Researcher: The target is an ASCH domain-containing protein: MGFQTEFNSVCKFKNDQELYELFEYGRGKMVKEGFRVFPTGQKVIAYTPDNVAVAIVRIVGCIAEINFQGEEVTEVEMEFIRKLNEEESRIQTKLAFEMFFGEQKV

The starting nanobody, numbered sequentially along its chain, is: QVQLQESGGGLVQAGGSLRLSCAASGNTSSINTMGWYRQAPGKEREFVAGINSAWIDYADSVKGRFTISRDNAKNTVYLQMNSLKPEDTAVYYCAANPGDDFDAYWGQGTQVTVSS

The predicted pose of the binder on its target:
Amino acid sequence: MGFQTEFNSVCKFKNDQELYELFEYGRGKMVKEGFRVFPTGQKVIAYTPDNVAVAIVRIVGCIAEINFQGEEVTEVEMEFIRKLNEEESRIQTKLAFEMFFGEQKV
Amino acid sequence: QVQLQESGGGLVQAGGSLRLSCAASGNTSSINTMGWYRQAPGKEREFVAGINSAWIDYADSVKGRFTISRDNAKNTVYLQMNSLKPEDTAVYYCAANPGDDFDAYWGQGTQVTVSS
């Protein structure tokens, strides 16, 4: 039996430090619980932990692994492309909330 | 992992008010965003209001009449509904979003009926 894998098409940061590093260095990393697949090579919207759309980033790679403690994790690396302006952020935040928050996952 | 329980629904005359509550329990430390959706008979579920530490938003159809608020200490979100109209009649659902994903937990819903 294979591992369960979830496809992800956005970058939602876990905390403000990950986001700060993205903006400060032009590249970022995040660690997600579970095995996940991100669209390597494609641009996606990046979100704060509070679900605010803030930037366009490009997924540069993702690595699903089992750590020493047996926990399934996925490390995702992305490249900063540009910040969203205030209007883009407001609209995208609202749309993402309506599109994703309202969807029930099984 | 997270359970949501709505309360406060009922029957009310047009122009009246109701206050909905939604309490989250279980592993609530990961919840960032909470909100309300509603579904009228024969219609698709629609967004009503959402709240987190960074923003509050409302559907255009309820702006100025509904107010969402949150008691972080109780992991409870409220929807104060004023100036109710018959078209507000629906089952109202509470939803909660964990911090590292856009997945949502849903409550069972509470019926709101506005009579003319």

Modeller: Every structure and outcome here is a model's prediction, untested by experiment.

Researcher: Explain what F102R with A104V does to predicted binding.

Modeller: It impairs it, so the start remains the running best. Neither design has a reliable pose on the target, so contacts cannot explain the effect of these CDR3 swaps.

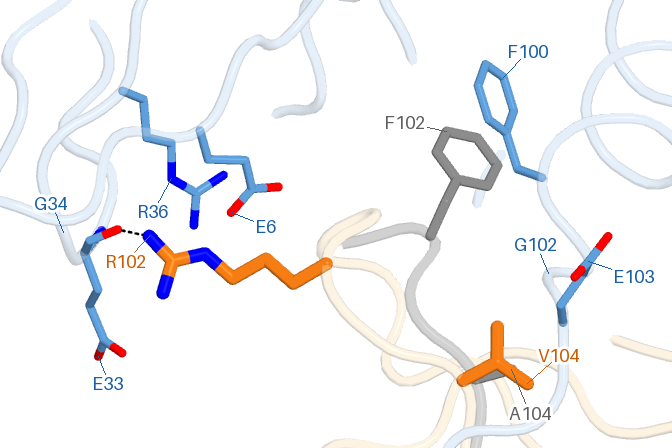
F102R and A104V near target Glu33, Arg36 and Phe100, with the old binder overlaid on the new pose, old side chains gray, new ones orange and target residues blue. Here and below, any dashes link polar atoms that lie close in one sampled model; the discussion ignores those that don't recur across predictions.

Researcher: Is binding lost with W55Y and Y58H?

Modeller: No, it's predicted to improve, and both swaps carry forward. A credible pose appears, with Tyr55 in CDR2 lying against the target's helical Ser89, Arg90 and Thr93 and hydrogen-bonding to Ser89 and the Arg90 backbone. His58 makes no lasting contact, though this step cannot separate the two contributions.

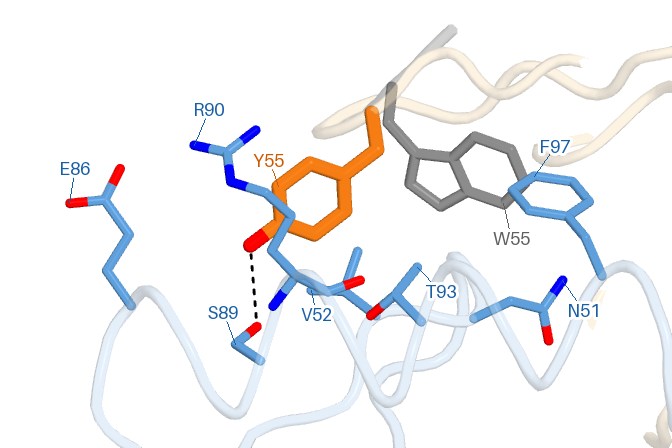
W55Y with target Ser89, Arg90 and Thr93.

Researcher: Any binding penalty from A54R?

Modeller: None; it's a predicted bonus, and Arg54 joins the running best. Like alanine, it touches target Val52, but its long, positive side chain also forms a salt bridge with target Glu86, a likely source of the gain. The binder's Tyr55 now reaches Glu86 too, and its Ala95 meets target Phe101.

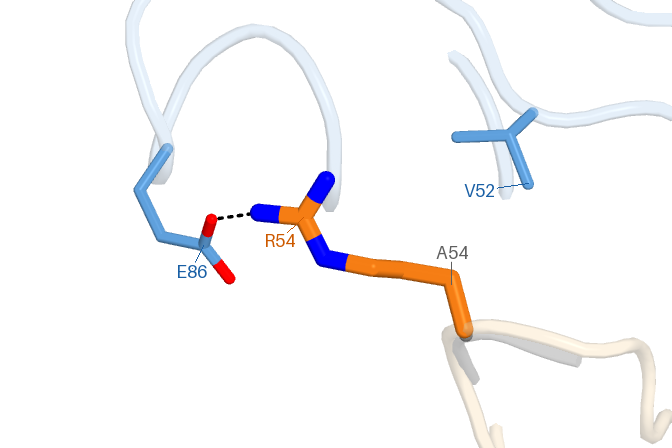
A54R with target Val52 and Glu86.

Researcher: Give a verdict on N32I with N97E: tighter, looser, or the same?

Modeller: Much looser in the prediction, with no reliable pose left. Asn32 in CDR1 hydrogen-bonds to the target's Pro49 backbone, and Asn97 in CDR3 to its Lys12 and Asn51. Isoleucine's side chain cannot make such bonds, and glutamate replaces a neutral amide with a charge. Either could be responsible.

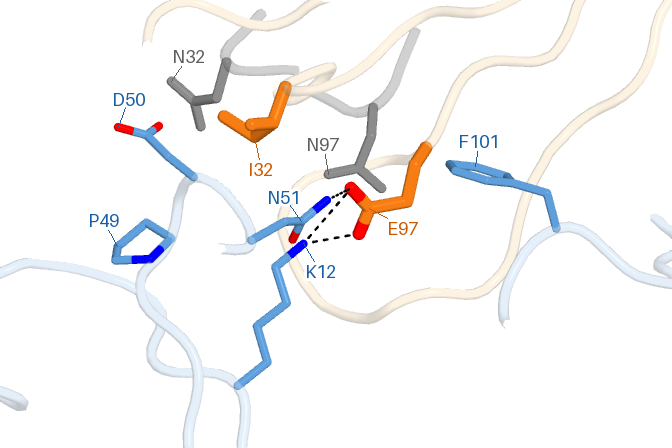
N97E and N32I with target Lys12, Pro49, Asp50 and Asn51.

Researcher: Is binding impaired by N52R with F102Y?

Modeller: Yes, severely, the model predicts, and the pose again becomes uncertain. The binder's Asn52 hydrogen-bonds to the target's Asp50 backbone, while its Phe102 nestles among target Val10, Lys12, Tyr47, Asn51, Ala96 and Phe100. Both replacements are larger and may not fit.

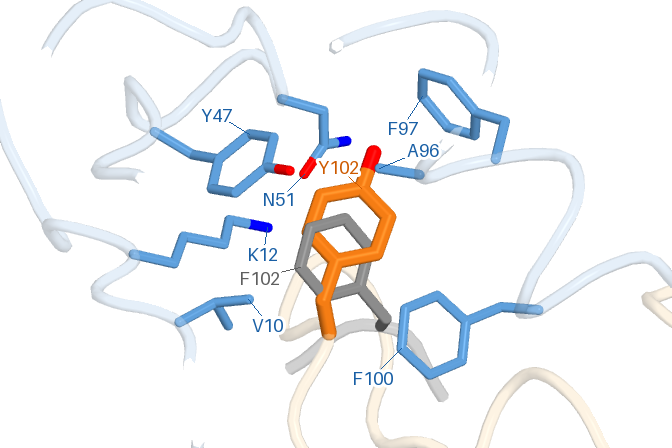
F102Y with target Val10, Tyr47, Ala96 and Phe100.

Researcher: Explain what Y55N with D101E does.

Modeller: It greatly impairs predicted binding. Asn55 only grazes target Val52 and Thr93, giving up tyrosine's broad contact with the helix. In CDR3, Glu101 keeps aspartate's salt bridge to target Arg36 but loses the one to Lys32. The binder's Arg54 also lets go of Glu86. With losses in both loops, neither swap alone can be blamed.

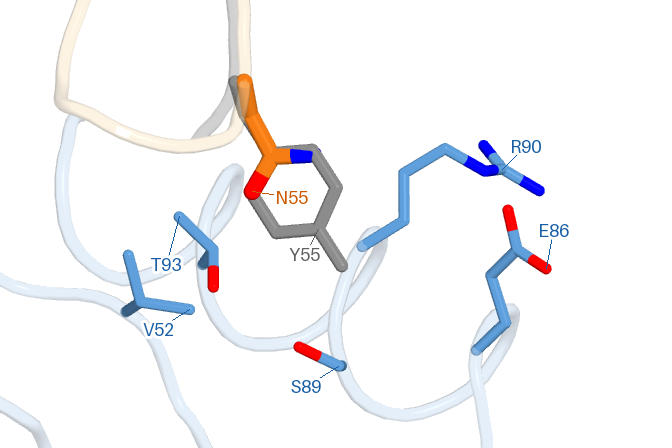
Y55N with target Val52, Glu86, Ser89, Arg90 and Thr93.

Researcher: Is binding lost with T33A?

Modeller: No, it's preserved in the prediction, and the running best keeps Thr33. Alanine still touches target Phe97, but drops the Phe101 contact and the hydrogen bonds to Asn51 and the Asp50 backbone. Those seem dispensable, perhaps offset by binder Asn32 settling against target Pro49.

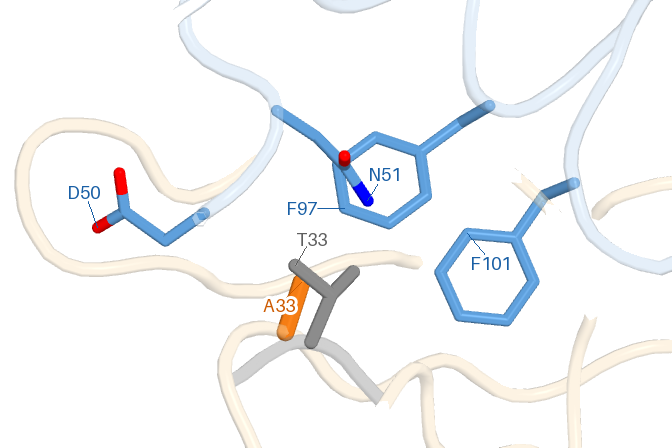
T33A with target Asp50, Asn51, Phe97 and Phe101.

Researcher: Any penalty from P98A?

Modeller: None predicted, and no bonus either, so the running best stands. Neither residue at this CDR3 position holds a contact with the target, and the loop apparently manages without proline's rigidity.

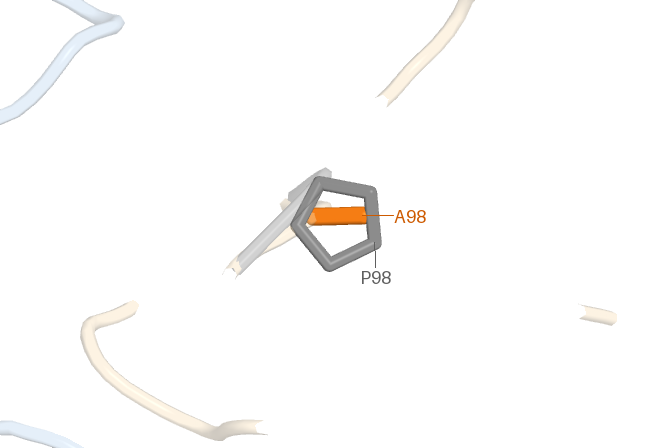
P98A, with no target residue close enough to draw.

Researcher: Your verdict on Y55R?

Modeller: Looser, as modelled. Arg55 keeps much of tyrosine's contact and forms a salt bridge with target Glu86, but binder Arg54 loses its own bridge there, and binder Thr33 loses its bond to Asn51. The neighbouring arginines may compete for one carboxylate.

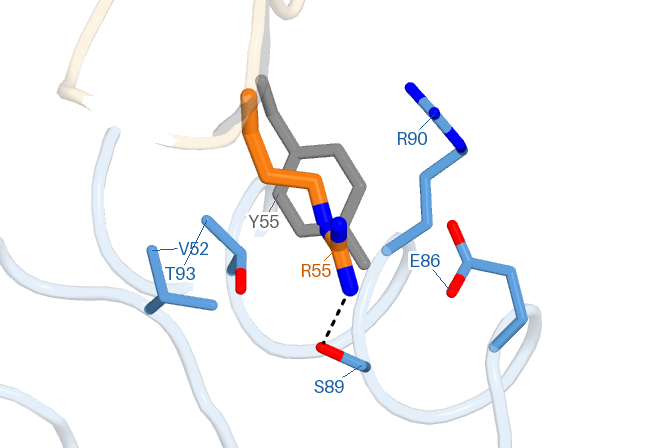
Y55R with target Glu86, Ser89, Arg90 and Thr93.

Researcher: Is binding impaired by A95L with D100N?

Modeller: Yes, a large drop is predicted. In CDR3, Leu95 adds target Phe100 to alanine's contact with Phe101, while Asn100 gives up aspartate's charge and its contact with target Lys14. The pose shifts, and the binder's framework residues Tyr37 and Phe47 move from target Phe97 to Phe101. Leucine's bulk may be displacing the binder, though the lost charge could matter too.

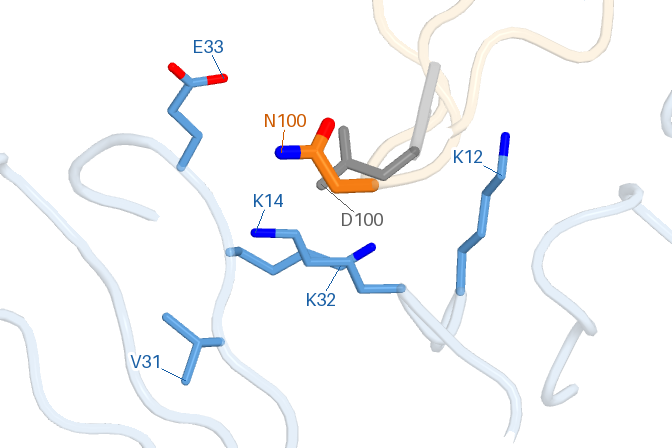
D100N with target Lys12, Lys14 and Lys32.

Researcher: Explain what I56V with A95L does.

Modeller: It sharply weakens predicted binding. Val56 in CDR2 loses isoleucine's backbone hydrogen bond to target Arg90. Leu95 reaches target Phe100, Phe101 and Gln104, and the pose shifts again, pulling the framework off Phe97. Leucine is common to both shifts, which suggests position 95 needs to stay small, although it never appears alone.

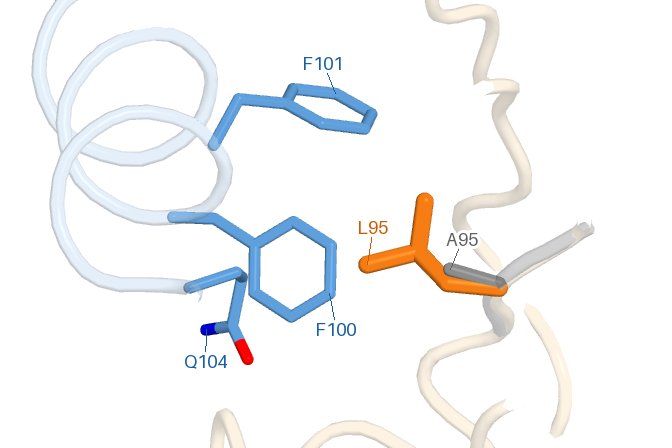
A95L with target Phe100, Phe101 and Gln104, the old binder overlaid on the new pose.

Researcher: Is binding lost with D57L and P98A?

Modeller: No, the model predicts a gain, and both enter the running best. In CDR2, Asp57 has a salt bridge to target Arg90 and touches Lys94; Leu57 instead lies against Thr93, Lys94 and Phe97. Ala98 still makes no contact and is neutral alone, so D57L probably drives the gain. This partly nonpolar helix face may suit an uncharged residue better.

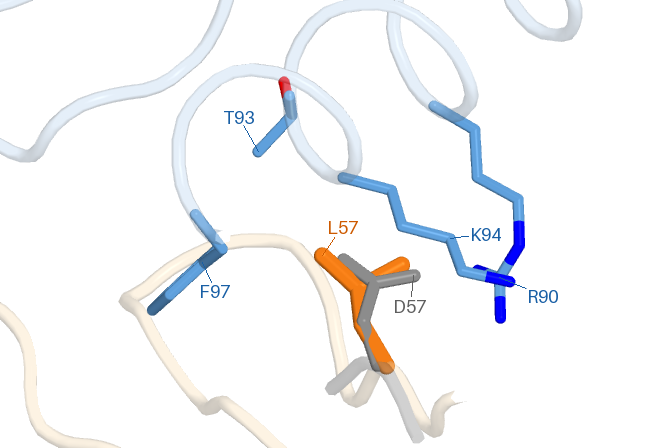
D57L with target Arg90, Thr93, Lys94 and Phe97.

Researcher: Any penalty from H58F?

Modeller: None in the prediction, and no bonus, so His58 stays. Both residues hydrogen-bond to target Lys94 through their own backbone, which needs no particular ring.

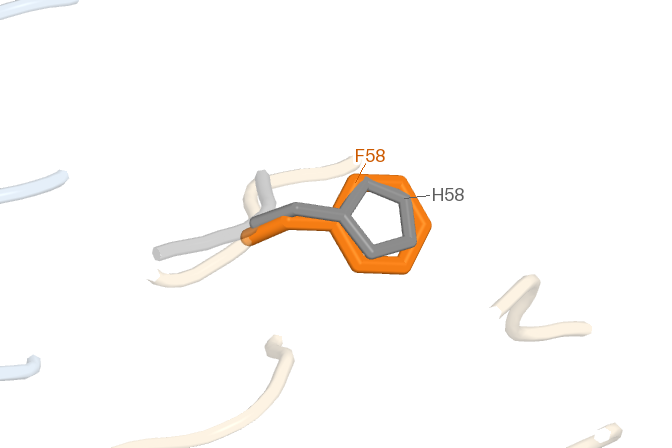
H58F, with no target residue close enough to draw.

Researcher: Tighter, looser, or the same for L57S with D103N?

Modeller: About the same, as computed, so neither is kept. Ser57 retains only the contact with target Lys94. CDR3 position 103 just brushes the target around Gly102 either way, and a few hydrogen bonds elsewhere disappear. Unless Asn103 compensates, the earlier gain at 57 may owe more to removing aspartate than to leucine's packing.

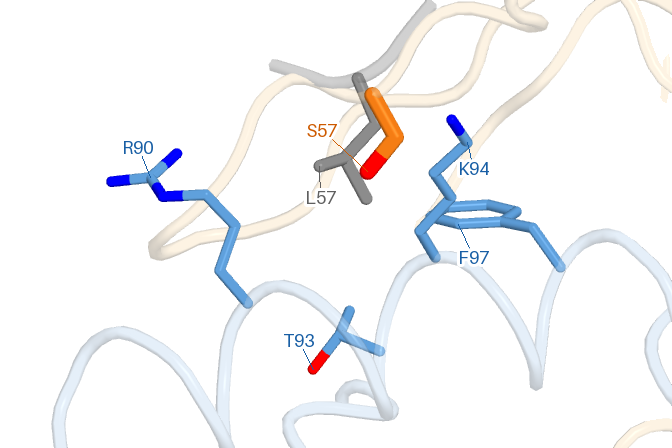
L57S with target Thr93, Lys94 and Phe97.

Researcher: Is binding impaired by G50S?

Modeller: No, it's predicted to hold, and the running best is unchanged. Serine in CDR2 rests on target Phe97, which glycine scarcely reaches. Meanwhile, binder Thr33 and Ala95 lose contact with target Phe101, and binder Asn97 loses its bond to Asn51, so the changes may cancel.

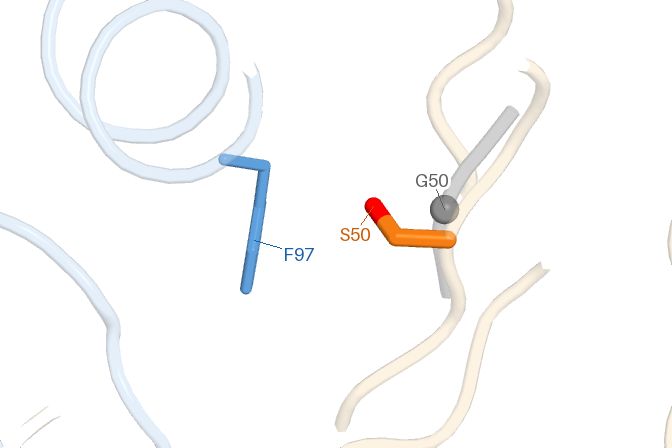
G50S with target Phe97.

Researcher: Explain what Y55F does.

Modeller: It leaves predicted binding essentially unchanged, and Tyr55 stays. Phenylalanine loses the hydrogen bonds and the touch on target Val52, but still covers Glu86, Ser89, Arg90 and Thr93. The aromatic ring seems to matter more than the hydroxyl.

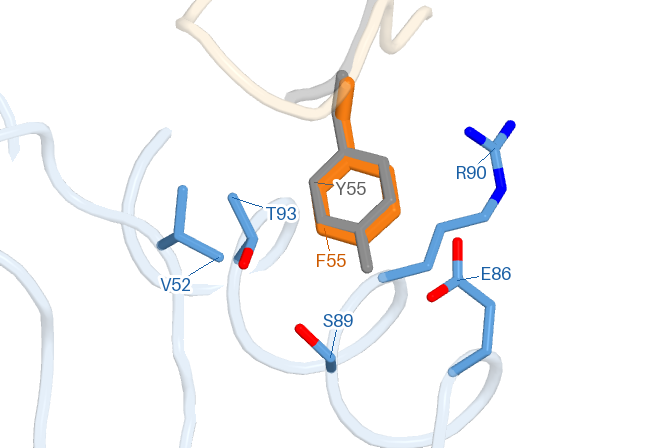
Y55F with target Glu86, Ser89, Arg90 and Thr93.

Researcher: Is binding lost with S53Y and F102Y?

Modeller: Yes, predicted binding declines. Tyr53 in CDR2 leans on target Asp50 where serine makes a hydrogen bond. Tyr102 loses phenylalanine's contacts with target Lys12 and Ala96 and its backbone bond to Gly102. The added hydroxyl may fit poorly in that largely nonpolar pocket, but both steps with F102Y include another swap.

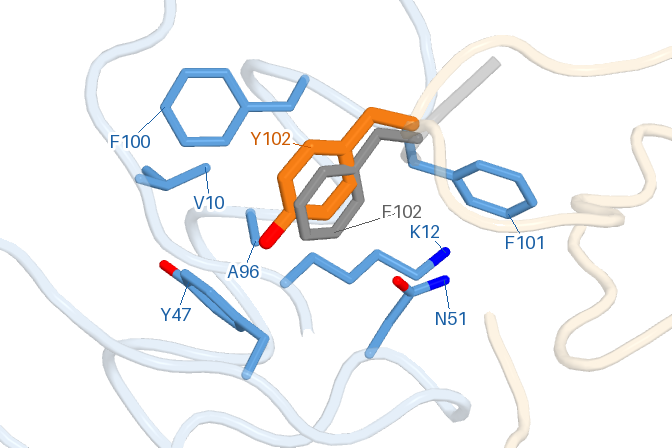
F102Y with target Val10, Lys12, Tyr47, Ala96 and Phe100.

Researcher: Any penalty from I56L?

Modeller: None is expected, nor any bonus, so Ile56 remains. Isoleucine only skims target Arg90 in this design, and leucine bonds to it through the binder's backbone. Neither side chain appears to contribute much directly.

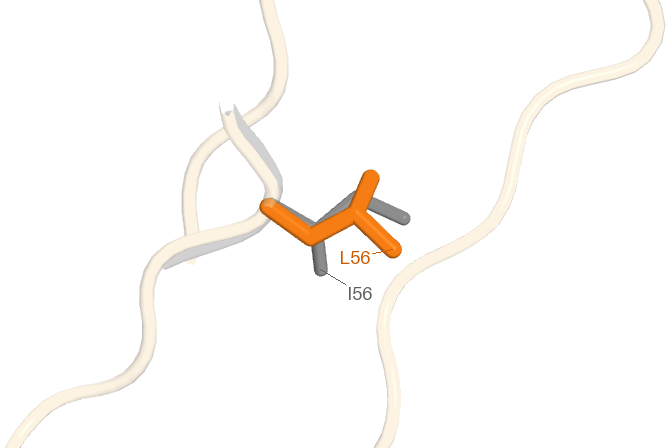
I56L, with no target residue close enough to draw.

Researcher: And your verdict on Y55V?

Modeller: Far looser, by prediction. Valine keeps none of tyrosine's contacts with the target helix. The binder's Arg54 leaves Glu86 for target Thr48 and Asp50, and its Asp100 comes away from Lys14. A short, branched side chain probably cannot span the surface a ring covers, so being hydrophobic is not enough.

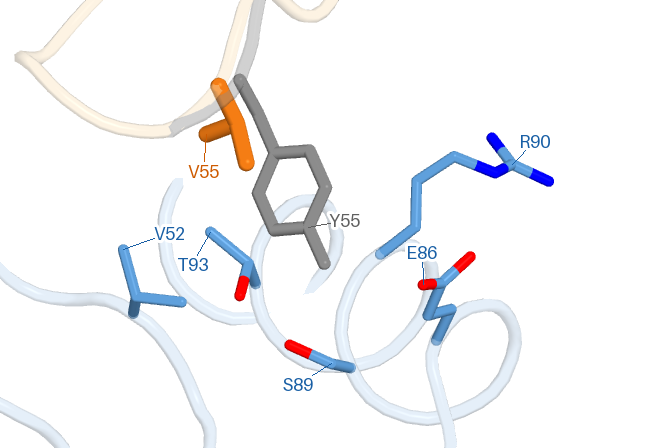
Y55V with target Val52, Glu86, Ser89, Arg90 and Thr93.

Researcher: Which design comes out best overall?

Modeller: The one carrying A54R, W55Y, D57L, Y58H and P98A. It has a confident modelled interface and is predicted to bind far better than the start: QVQLQESGGGLVQAGGSLRLSCAASGNTSSINTMGWYRQAPGKEREFVAGINSRYILHADSVKGRFTISRDNAKNTVYLQMNSLKPEDTAVYYCAANAGDDFDAYWGQGTQVTVSS

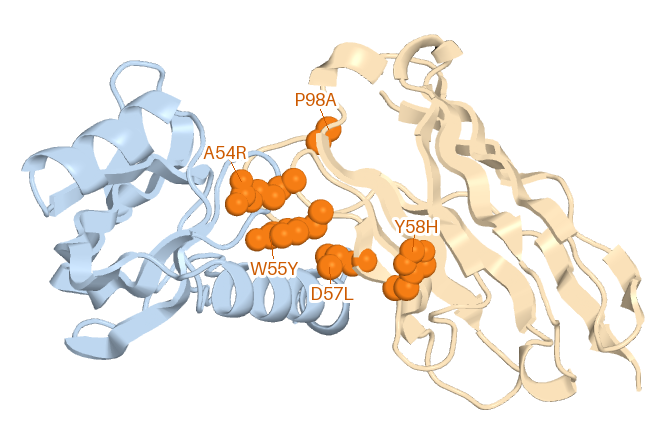
The final complex, with the target pale blue, the binder pale orange and side chains that differ from the start as orange spheres.

Researcher: What does this target want from a binder?

Modeller: The predictions favor a CDR2 fitted to the target helix running from Glu86 to Phe97. That means tyrosine or phenylalanine at binder position 55, arginine at 54 to pair with Glu86, and an uncharged residue such as leucine at 57.

In CDR3, they favor keeping Phe102 in the pocket lined by target Val10, Tyr47, Ala96 and Phe100, a small Ala95 beside target Phe101, and Asp100 and Asp101 facing the target's lysines and Arg36. The binder's small polar Asn32, Asn52, Ser53 and Asn97 supply hydrogen bonds around target Pro49 to Asn51. The evidence for these positions comes from paired swaps, so it is less certain. Framework Tyr37 and Phe47 sit against target Phe97, and positions 33, 50, 56, 58 and 98 each tolerate some change.

The predictions argue against a short side chain or a second arginine at 55, and probably against aspartate at 57, extra bulk at 95 and replacing Phe102. A new contact or salt bridge can be a poor trade when it unseats those around it.